# Nanobody substitutions against a DinB-like protein

The target is a DinB-like domain-containing protein from Chloroflexota.

Target sequence: MSKRASDPTAILARYVNGPTELEAAIVGFTEAELDTALDDESWTIRQIVHHVVDGDDIWKICVKIALGNSEATFSLQWYWDLPQTRWAESWAYAERPLEPSLALFAANRRHVEQLVQAIPGAWEREIMVEWPHQEKERVTVGWVIEMQASHVMGHVEDIQNIWQARKL

Starting nanobody, numbered sequentially: QVQLQESGGGLVQAGGSLRLSCAASGITLDFSFLAWYRQTPGKQRERIAIIFTTGAIEYVDSVKGRFTISRDDAKNTMYLQMNSLIPEDTAVYYCNLVKYDMLGRREFWGRGTQVTVSS

Structure prediction before any mutation:
């Protein structure tokens, strides 16, 4: 298999550090700076942060389902039926302060860490994921954790790119 | 900016081999569906090979045993090795990347590369 069979200890460490990386990317920003985007059709930094936290919270449930019932199917069809911009509007990403979302994110990551460490074989527990457009595949808890670790770092980079573009 | 760039197409004799490459920039291949499609004039684009996010691989029957899809994450590139080529394989070949960003779906296409198999 490919490099996707990475060291679980290293992956979990990156996962747990995600909240620290996200907070570091926005430390010292004013409210006006948080409302900066690359252009009128792009997410602001504030919106990106809330998006990261909501995605983490939702996929935490996937992990917990897999640990309790590996026969279940996890689907986000209810979310993918609408554009992400509609969810950003409905969940008030542009208006909400970040602190409660950041606190949830940190707590969720430690919660998942605790579950994985407490449950024998947790990393290898499987669940069926149903993607849009009829794509299904069986994934492991480890796969979900690695995906979430990577997702955060991708958005940290997005935030850094917004700020660099605005300074010029 | 995400970009997929195909290379390795061209003219080849029946029975020959070609290797197509698709280099990605602005996005990594992790947690993505990676696929090759082909299209002949007047027909719909057909998915012929796919790597699922888990690494599982599927082929359509017409290429199974002759074509091999693969990836090299260090080079951020996916490949299609095409052996035992026949004139019916003549088509424009496109690479495709679908990344589920946990809550979103992003799809990218290459511009295509022509493969022509002469008899």
């Amino acid at each position: 298999m490919s490099k996707r069979a990475s060291d679980p200890t290293a992956i979990l460490a990156r996962y747990v550090n995600g909240p620290t990386e996200l907070e570091a990317a926005i430390v010292g920003f004013t409210e006006a700076e948080l409302d900066t985007a690359l252009d009128d059709e792009s997410w602001t930094i504030r919106q990106i942060v809330h998006h990261v936290v909501d995605g983490d919270d939702i996929w935490k449930i996937c992990v917990k389902i897999a640990l309790g019932n590996s026969e279940a199917t996890f689907s986000l069809q209810w979310y993918w039926d609408l554009p992400q911009t509609r969810w950003a509007e409905s969940w008030a990403y542009a208006e909400r302060p970040l602190e409660p979302s950041l606190a949830l994110f940190a707590a969720n990551r430690r919660h998942v860490e605790q579950l994985v460490q407490a449950i024998p074989g947790a990393w290898e527990r499987e669940i069926m994921v149903e993607w849009p457009h009829q794509e299904k595949e069986r994934v492991t808890v480890g796969w979900v954790i690695e995906m979430q670790a990577s997702h955060v770092m991708g958005h940290v980079e997005d935030i850094q790119n917004i700020w660099q573009a605005r300074k010029l | 900016q995400v970009q997929l760039q195909e290379s390795g197409g061209g003219l080849v004799q029946a029975g020959g081999s070609l290797r197509l490459s698709c280099a990605a920039s602005g996005i990594t291949l992790d947690f993505s569906f990676l696929a090759w499609y082909r299209q002949t004039p007047g027909k719909q684009r057909e998915r012929i090979a796919i790597i699922f996010t888990t690494g599982a691989i599927e082929y359509v029957d017409s290429v199974k045993g002759r074509f091999t899809i693969s990836r090299d994450d260090a080079k951020n590139t996916m490949y299609l090795q095409m052996n035992s080529l026949i004139p019916e394989d003549t088509a424009v070949y496109y690479c495709n990347l679908v990344k589920y960003d946990m809550l979103g779906r992003r799809e990218f296409w290459g511009r295509g590369t022509q493969v022509t198999v002469s008899s």

All structures and binding outcomes here are computed predictions, not experimental measurements.

## Leucine in place of Phe33

What does a smaller hydrophobic side chain do at this CDR1 position?

Result: The substitution is predicted to diminish binding. Phe33 rests against the target's Trp131 and Glu135, whereas the mutant cannot be placed reliably. The starting design remains the template, the best design so far.

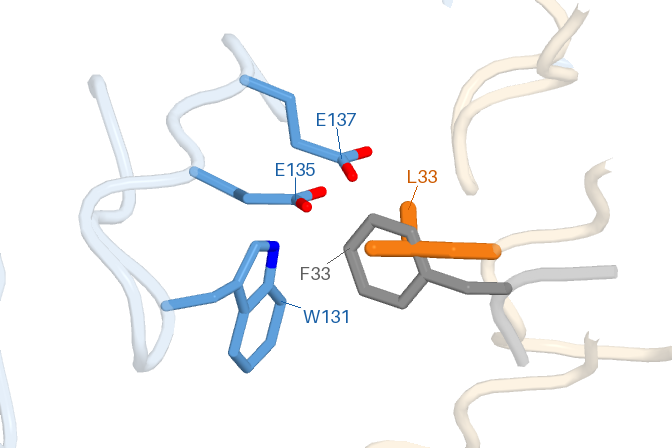
Leucine (orange) in place of Phe33 (gray), with target residues Trp131, Glu135 and Glu137 (blue). Each close-up shows one of several predicted models, with close polar atoms joined by dashes; some don't hold up in repeat predictions, and the text doesn't count them.

## Tyrosine in place of Arg105

How does trading a CDR3 charge for a ring fare?

Result: Tyrosine is predicted to boost binding, and this mutant becomes the template. Arginine lies against the target's His133, while tyrosine meets its Pro132. Aromatic rings often stack well on proline, which may explain the gain.

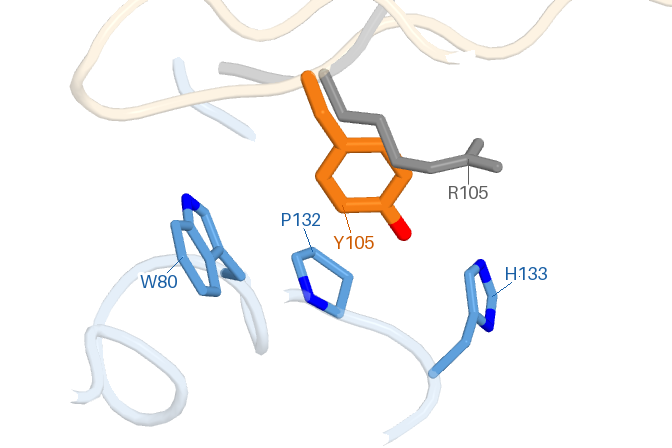
Tyrosine in place of Arg105, with target Trp80, Pro132 and His133.

## Arginine in place of Thr53, phenylalanine in place of Tyr100

What follows from adding a CDR2 charge and removing a CDR3 hydroxyl?

Result: Predicted binding falls sharply, so the template stays. Thr53 hydrogen-bonds to target Glu137 and touches Trp143, while Tyr100 covers target Trp131 and Pro132. The mutant has no dependable placement, and neither substitution can be singled out.

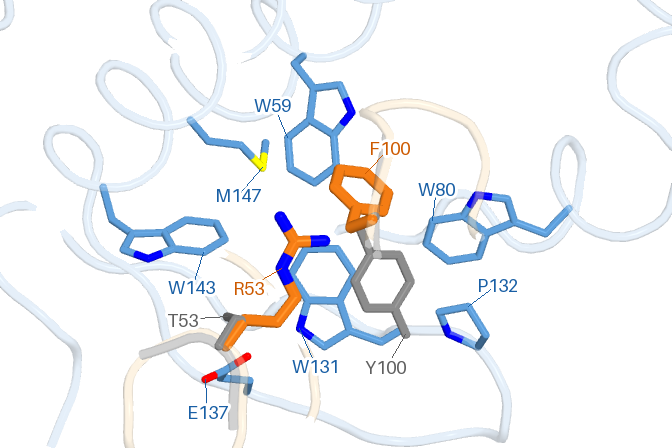
Arginine at 53 and phenylalanine at 100, with target Trp131, Pro132, Glu137 and Trp143.

## Glycine in place of Asp101

How much does this CDR3 side chain matter?

Result: Predicted binding is essentially unchanged, and the template is kept. Aspartate hydrogen-bonds to target His151, which glycine only grazes, and the binder's Met102 stops packing against target Trp59. Those contacts appear dispensable here.

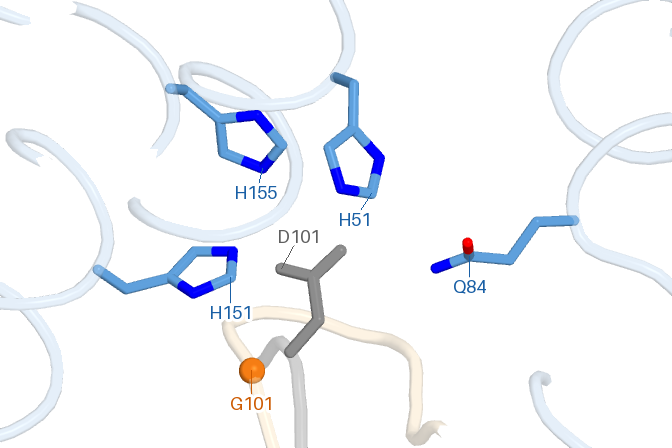
Glycine in place of Asp101, with target His51, His151 and His155.

## Asparagine in place of Thr53, isoleucine in place of Gly55, leucine in place of Asp101

How do these CDR2 and CDR3 substitutions combine?

Result: They are predicted to diminish binding greatly and are dropped. In the template, Thr53 bonds to target Glu137, Gly55 brushes target Met1, and Asp101 bonds to target His151. No credible complex emerges to show which change is responsible.

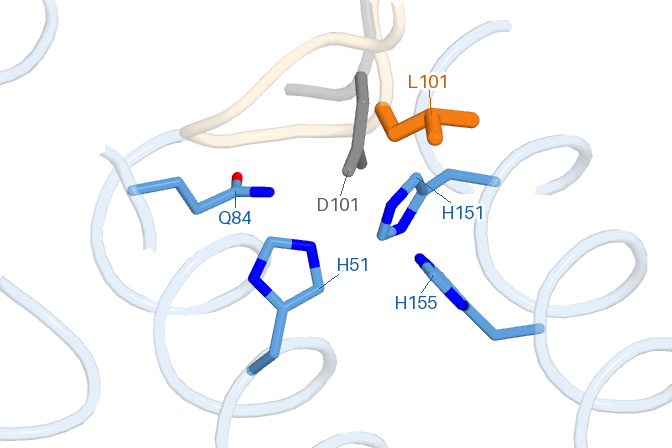
Leucine in place of Asp101, with target His51, His151 and His155.

## Arginine in place of Thr54, glutamine in place of Gly55

What do longer polar side chains do in CDR2?

Result: A large loss of binding is predicted, leaving the template unchanged. Thr54 sits against the target strand carrying Glu137 and Val139, while Gly55 hardly reaches the target. The mutant's position is uncertain; added bulk or lost glycine flexibility might disturb the loop.

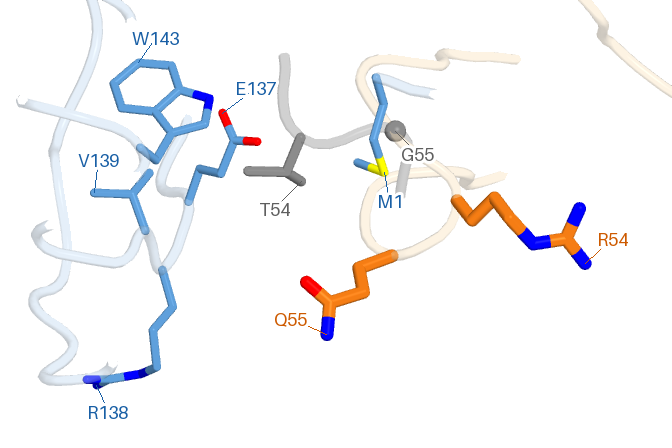
Arginine at 54 and glutamine at 55, laid onto the template's pose, with target Met1, Glu137 and Val139.

## Methionine in place of Thr53

How does a flexible, nonpolar side chain fare here in CDR2?

Result: Methionine is predicted to boost binding and enters the template. It gives up threonine's hydrogen bonds to target Glu137 but reaches Trp131 as well as Trp143. The binder's Thr54 also gains contact with target Trp143. Covering these tryptophans seems to outweigh the lost bonds.

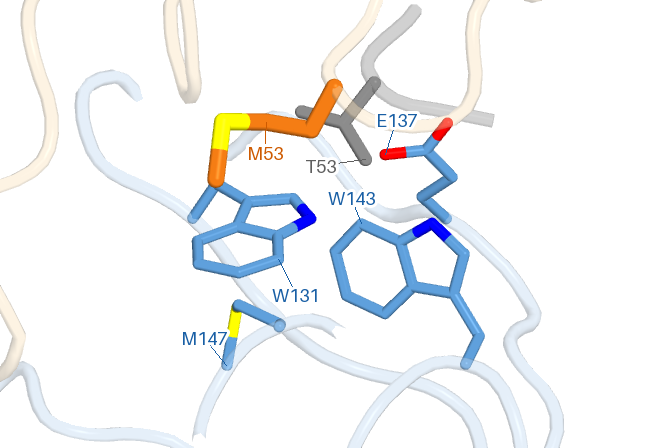
Methionine in place of Thr53, with target Trp131, Glu137 and Trp143.

## Aspartate in place of Leu103

What happens when this CDR3 residue becomes charged?

Result: The mutant is predicted to bind more weakly and is set aside. Leucine nestles among target Gly55, Ile58, Leu76 and Tyr79. With aspartate the binder shifts, and the new residue hydrogen-bonds to target His51, His155 and Gln84. These bonds apparently cannot repay the lost hydrophobic packing.

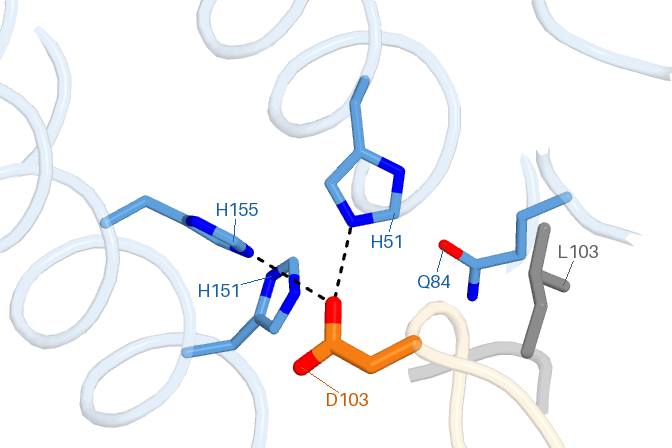
Aspartate in place of Leu103, with the old binder laid onto the new pose, beside target His51, Gln84 and His155.

## Arginine in place of Tyr105

What does restoring the original residue do in the current template?

Result: It is predicted to diminish binding greatly, so tyrosine stays. Tyrosine now touches both Trp80 and Pro132 of the target. Arginine keeps Pro132 and reaches His133 but loses Trp80, suggesting that a ring suits this nonpolar surface better.

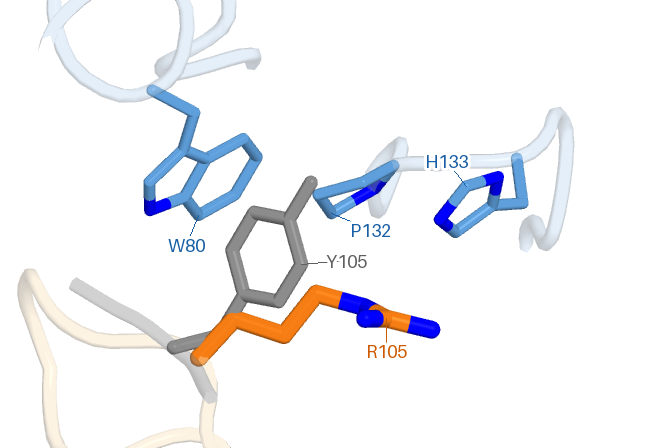
Arginine in place of Tyr105, with target Trp80, Pro132 and His133.

## Tyrosine in place of Phe31, proline in place of Gly55

How do a CDR1 hydroxyl and a stiffer CDR2 work together?

Result: Weaker binding is predicted, and neither is kept. Tyr31 retains phenylalanine's packing on target Met147 and Ser150, adding a hydrogen bond to the serine. Pro55 loses glycine's faint contact with target Glu137. Proline may strain the loop, but the effects cannot be separated.

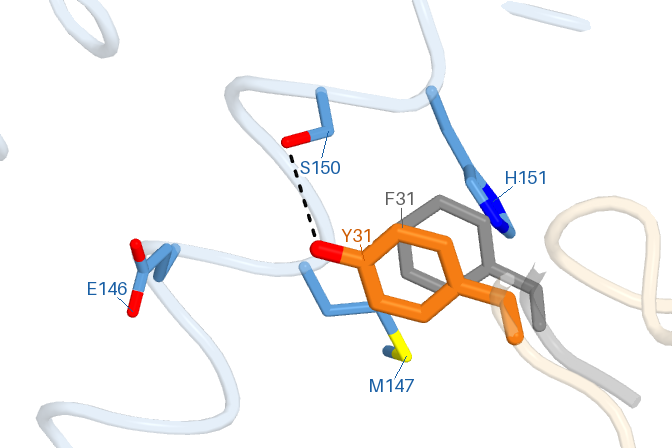
Tyrosine in place of Phe31, with target Met147, Ser150 and His151.

## Asparagine in place of Met53

How does a polar amide compare at this CDR2 position?

Result: Asparagine is predicted to diminish binding, so methionine remains. The new residue hydrogen-bonds to target Glu137 and still touches Trp143, but leaves Trp131. As with threonine, polar bonding seems worth less than reaching both tryptophans.

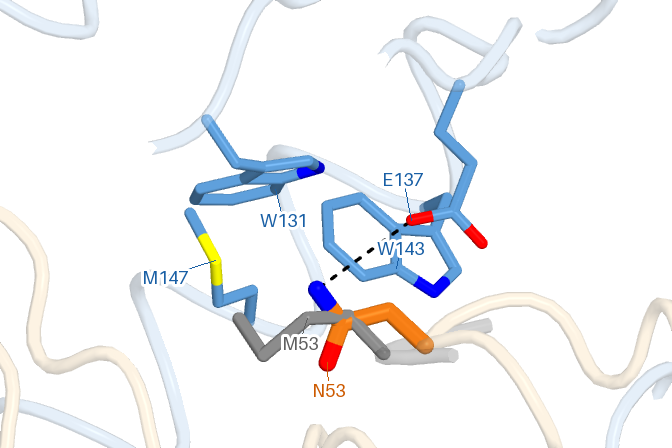
Asparagine in place of Met53, with target Trp131, Glu137 and Trp143.

## Methionine in place of Phe33, phenylalanine in place of Tyr100

What comes of changing these CDR1 and CDR3 rings together?

Result: The pair is predicted to boost binding greatly and joins the template. Met33 keeps contact with target Trp131. Phe100 gives up tyrosine's hydrogen bond to target Trp59 and packs on Trp131 and Pro132. The binder's Ile50 and Phe52 gain contacts along the adjoining target strands, suggesting a snugger fit, though neither substitution alone can be credited.

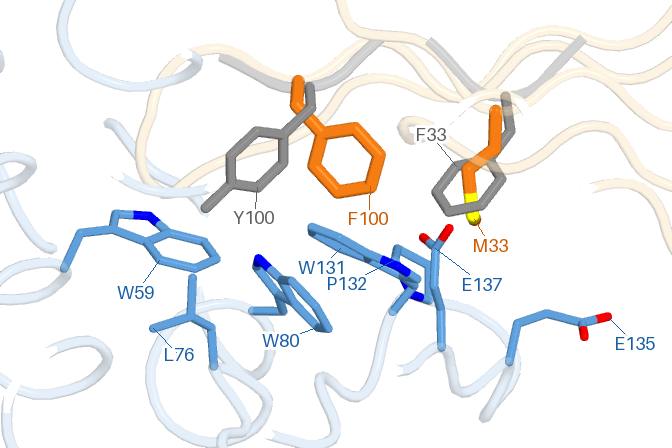
Methionine at 33 and phenylalanine at 100, with target Trp59, Trp131, Pro132 and Glu135.

## Phenylalanine in place of Met33, lysine in place of Phe52

What does restoring the CDR1 ring do alongside a CDR2 charge?

Result: Predicted binding declines, and the template stands. Phe33 adds contact with target Glu135. Lys52 forms a salt bridge to that glutamate but loses Trp131 and Lys136, and the binder's Ile50 loses its Glu135 contact. The bridge may not compensate for reduced packing, though either substitution could be responsible.

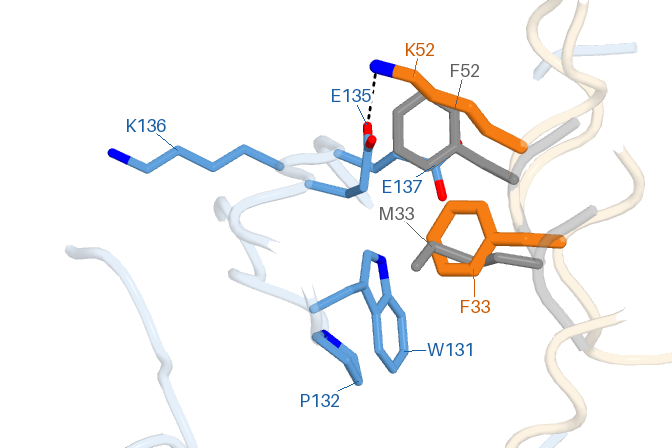
Phenylalanine at 33 and lysine at 52, with target Trp131, Glu135, Lys136 and Glu137.

## Methionine in place of Phe52, valine in place of Leu103, aspartate in place of Glu107

How do smaller side chains in CDR2 and CDR3 fare?

Result: Together they are predicted to boost binding, giving a new template. Met52 keeps target Glu135 and Glu137 but releases Trp131 and Lys136. Val103 preserves leucine's contacts, and Asp107 still hydrogen-bonds to target His133. Elsewhere, the binder's Met33, Met53 and Met102 gain contacts with target Glu135, Glu137 and Asp56, respectively. Subtle repacking may explain the shared gain.

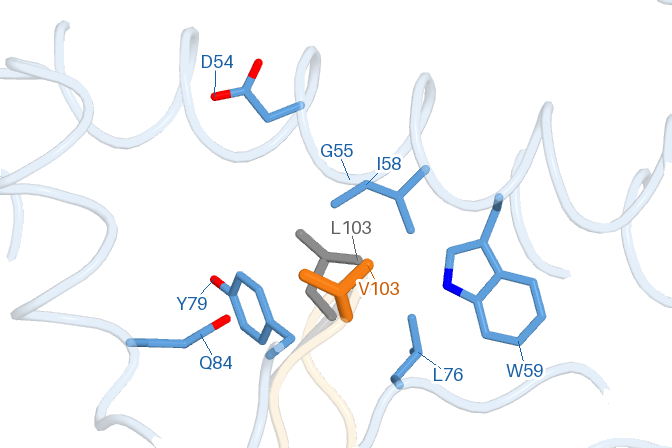
Valine in place of Leu103, with target Gly55, Ile58, Leu76 and Tyr79.

## Glutamate in place of Gly104

What does adding a side chain do here in CDR3?

Result: It makes little difference to predicted binding, so glycine stays. Glycine's backbone hydrogen bond to target Gln84 gives way to packing on His51, Tyr79 and Gln84. The binder's Phe100 gains target Trp80 while Val103 loses target Gly55, so the changes may cancel.

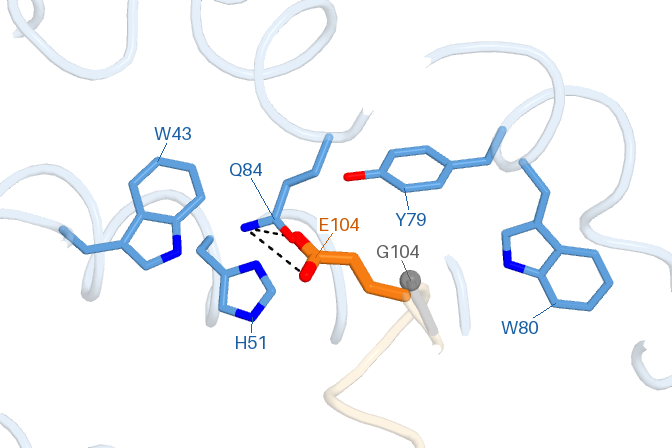
Glutamate in place of Gly104, with target His51, Tyr79 and Gln84.

## Isoleucine in place of Phe31, leucine in place of Glu58, glutamate in place of Asp107

What follows from a substitution in each CDR?

Result: The combination is predicted to diminish binding and is not adopted. Ile31 keeps target His151 but loses Met147 and Ser150. Leu58 removes a negative charge near target Glu135 without making steady contact, and Glu107 retains the bond to target His133. Losing the ring at 31 is a plausible but unisolated cause.

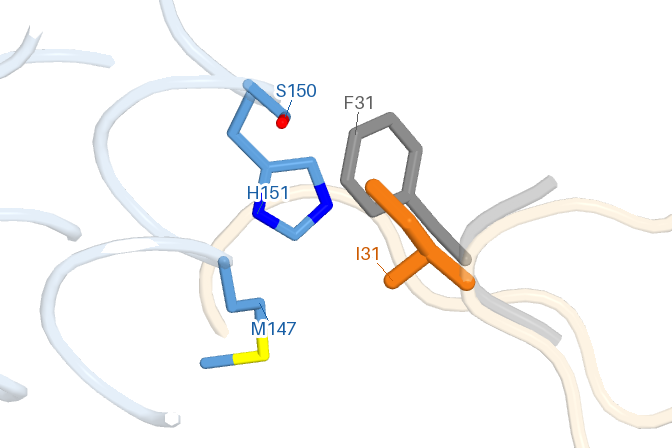
Isoleucine in place of Phe31, with target Met147, Ser150 and His151.

## The best design

The last template carries Met33, Met52, Met53, Phe100, Val103, Tyr105 and Asp107. It has a confidently modelled interface and is predicted to bind far better than the start.

Final sequence: QVQLQESGGGLVQAGGSLRLSCAASGITLDFSMLAWYRQTPGKQRERIAIIMMTGAIEYVDSVKGRFTISRDDAKNTMYLQMNSLIPEDTAVYYCNLVKFDMVGYRDFWGRGTQVTVSS

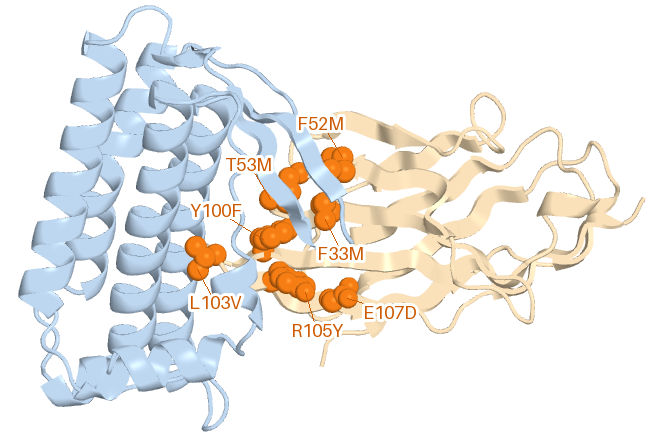
The final complex, with the target pale blue, the binder pale orange and substituted side chains as orange spheres.

## What this target wants

The predictions favor nonpolar side chains on the target's tryptophans. The clearest cases are binder Met53, spanning Trp131 and Trp143, and Tyr105, against Trp80 and Pro132. Met33 and Phe100, favored as a pair, also cover target Trp131.

Along the target's helices, the favored design places Phe31 on Met147, Ser150 and His151, Met102 between the Gly55 and His151 regions, and a hydrophobic residue at 103 against Ile58, Leu76 and Tyr79. Polar support comes from binder Arg47, Thr54 and Asp107, which meet target Glu135, Glu137 and His133, respectively. Binder positions 101 and 104 each tolerate the single substitution tried.

The predictions disfavor leucine at 33, threonine or asparagine at 53, aspartate at 103 and arginine at 105. Replacing binder Phe31 or Gly55 also fares poorly, though only combinations were tried. Overall, they favor preserving hydrophobic packing over trading it for hydrogen bonds or salt bridges.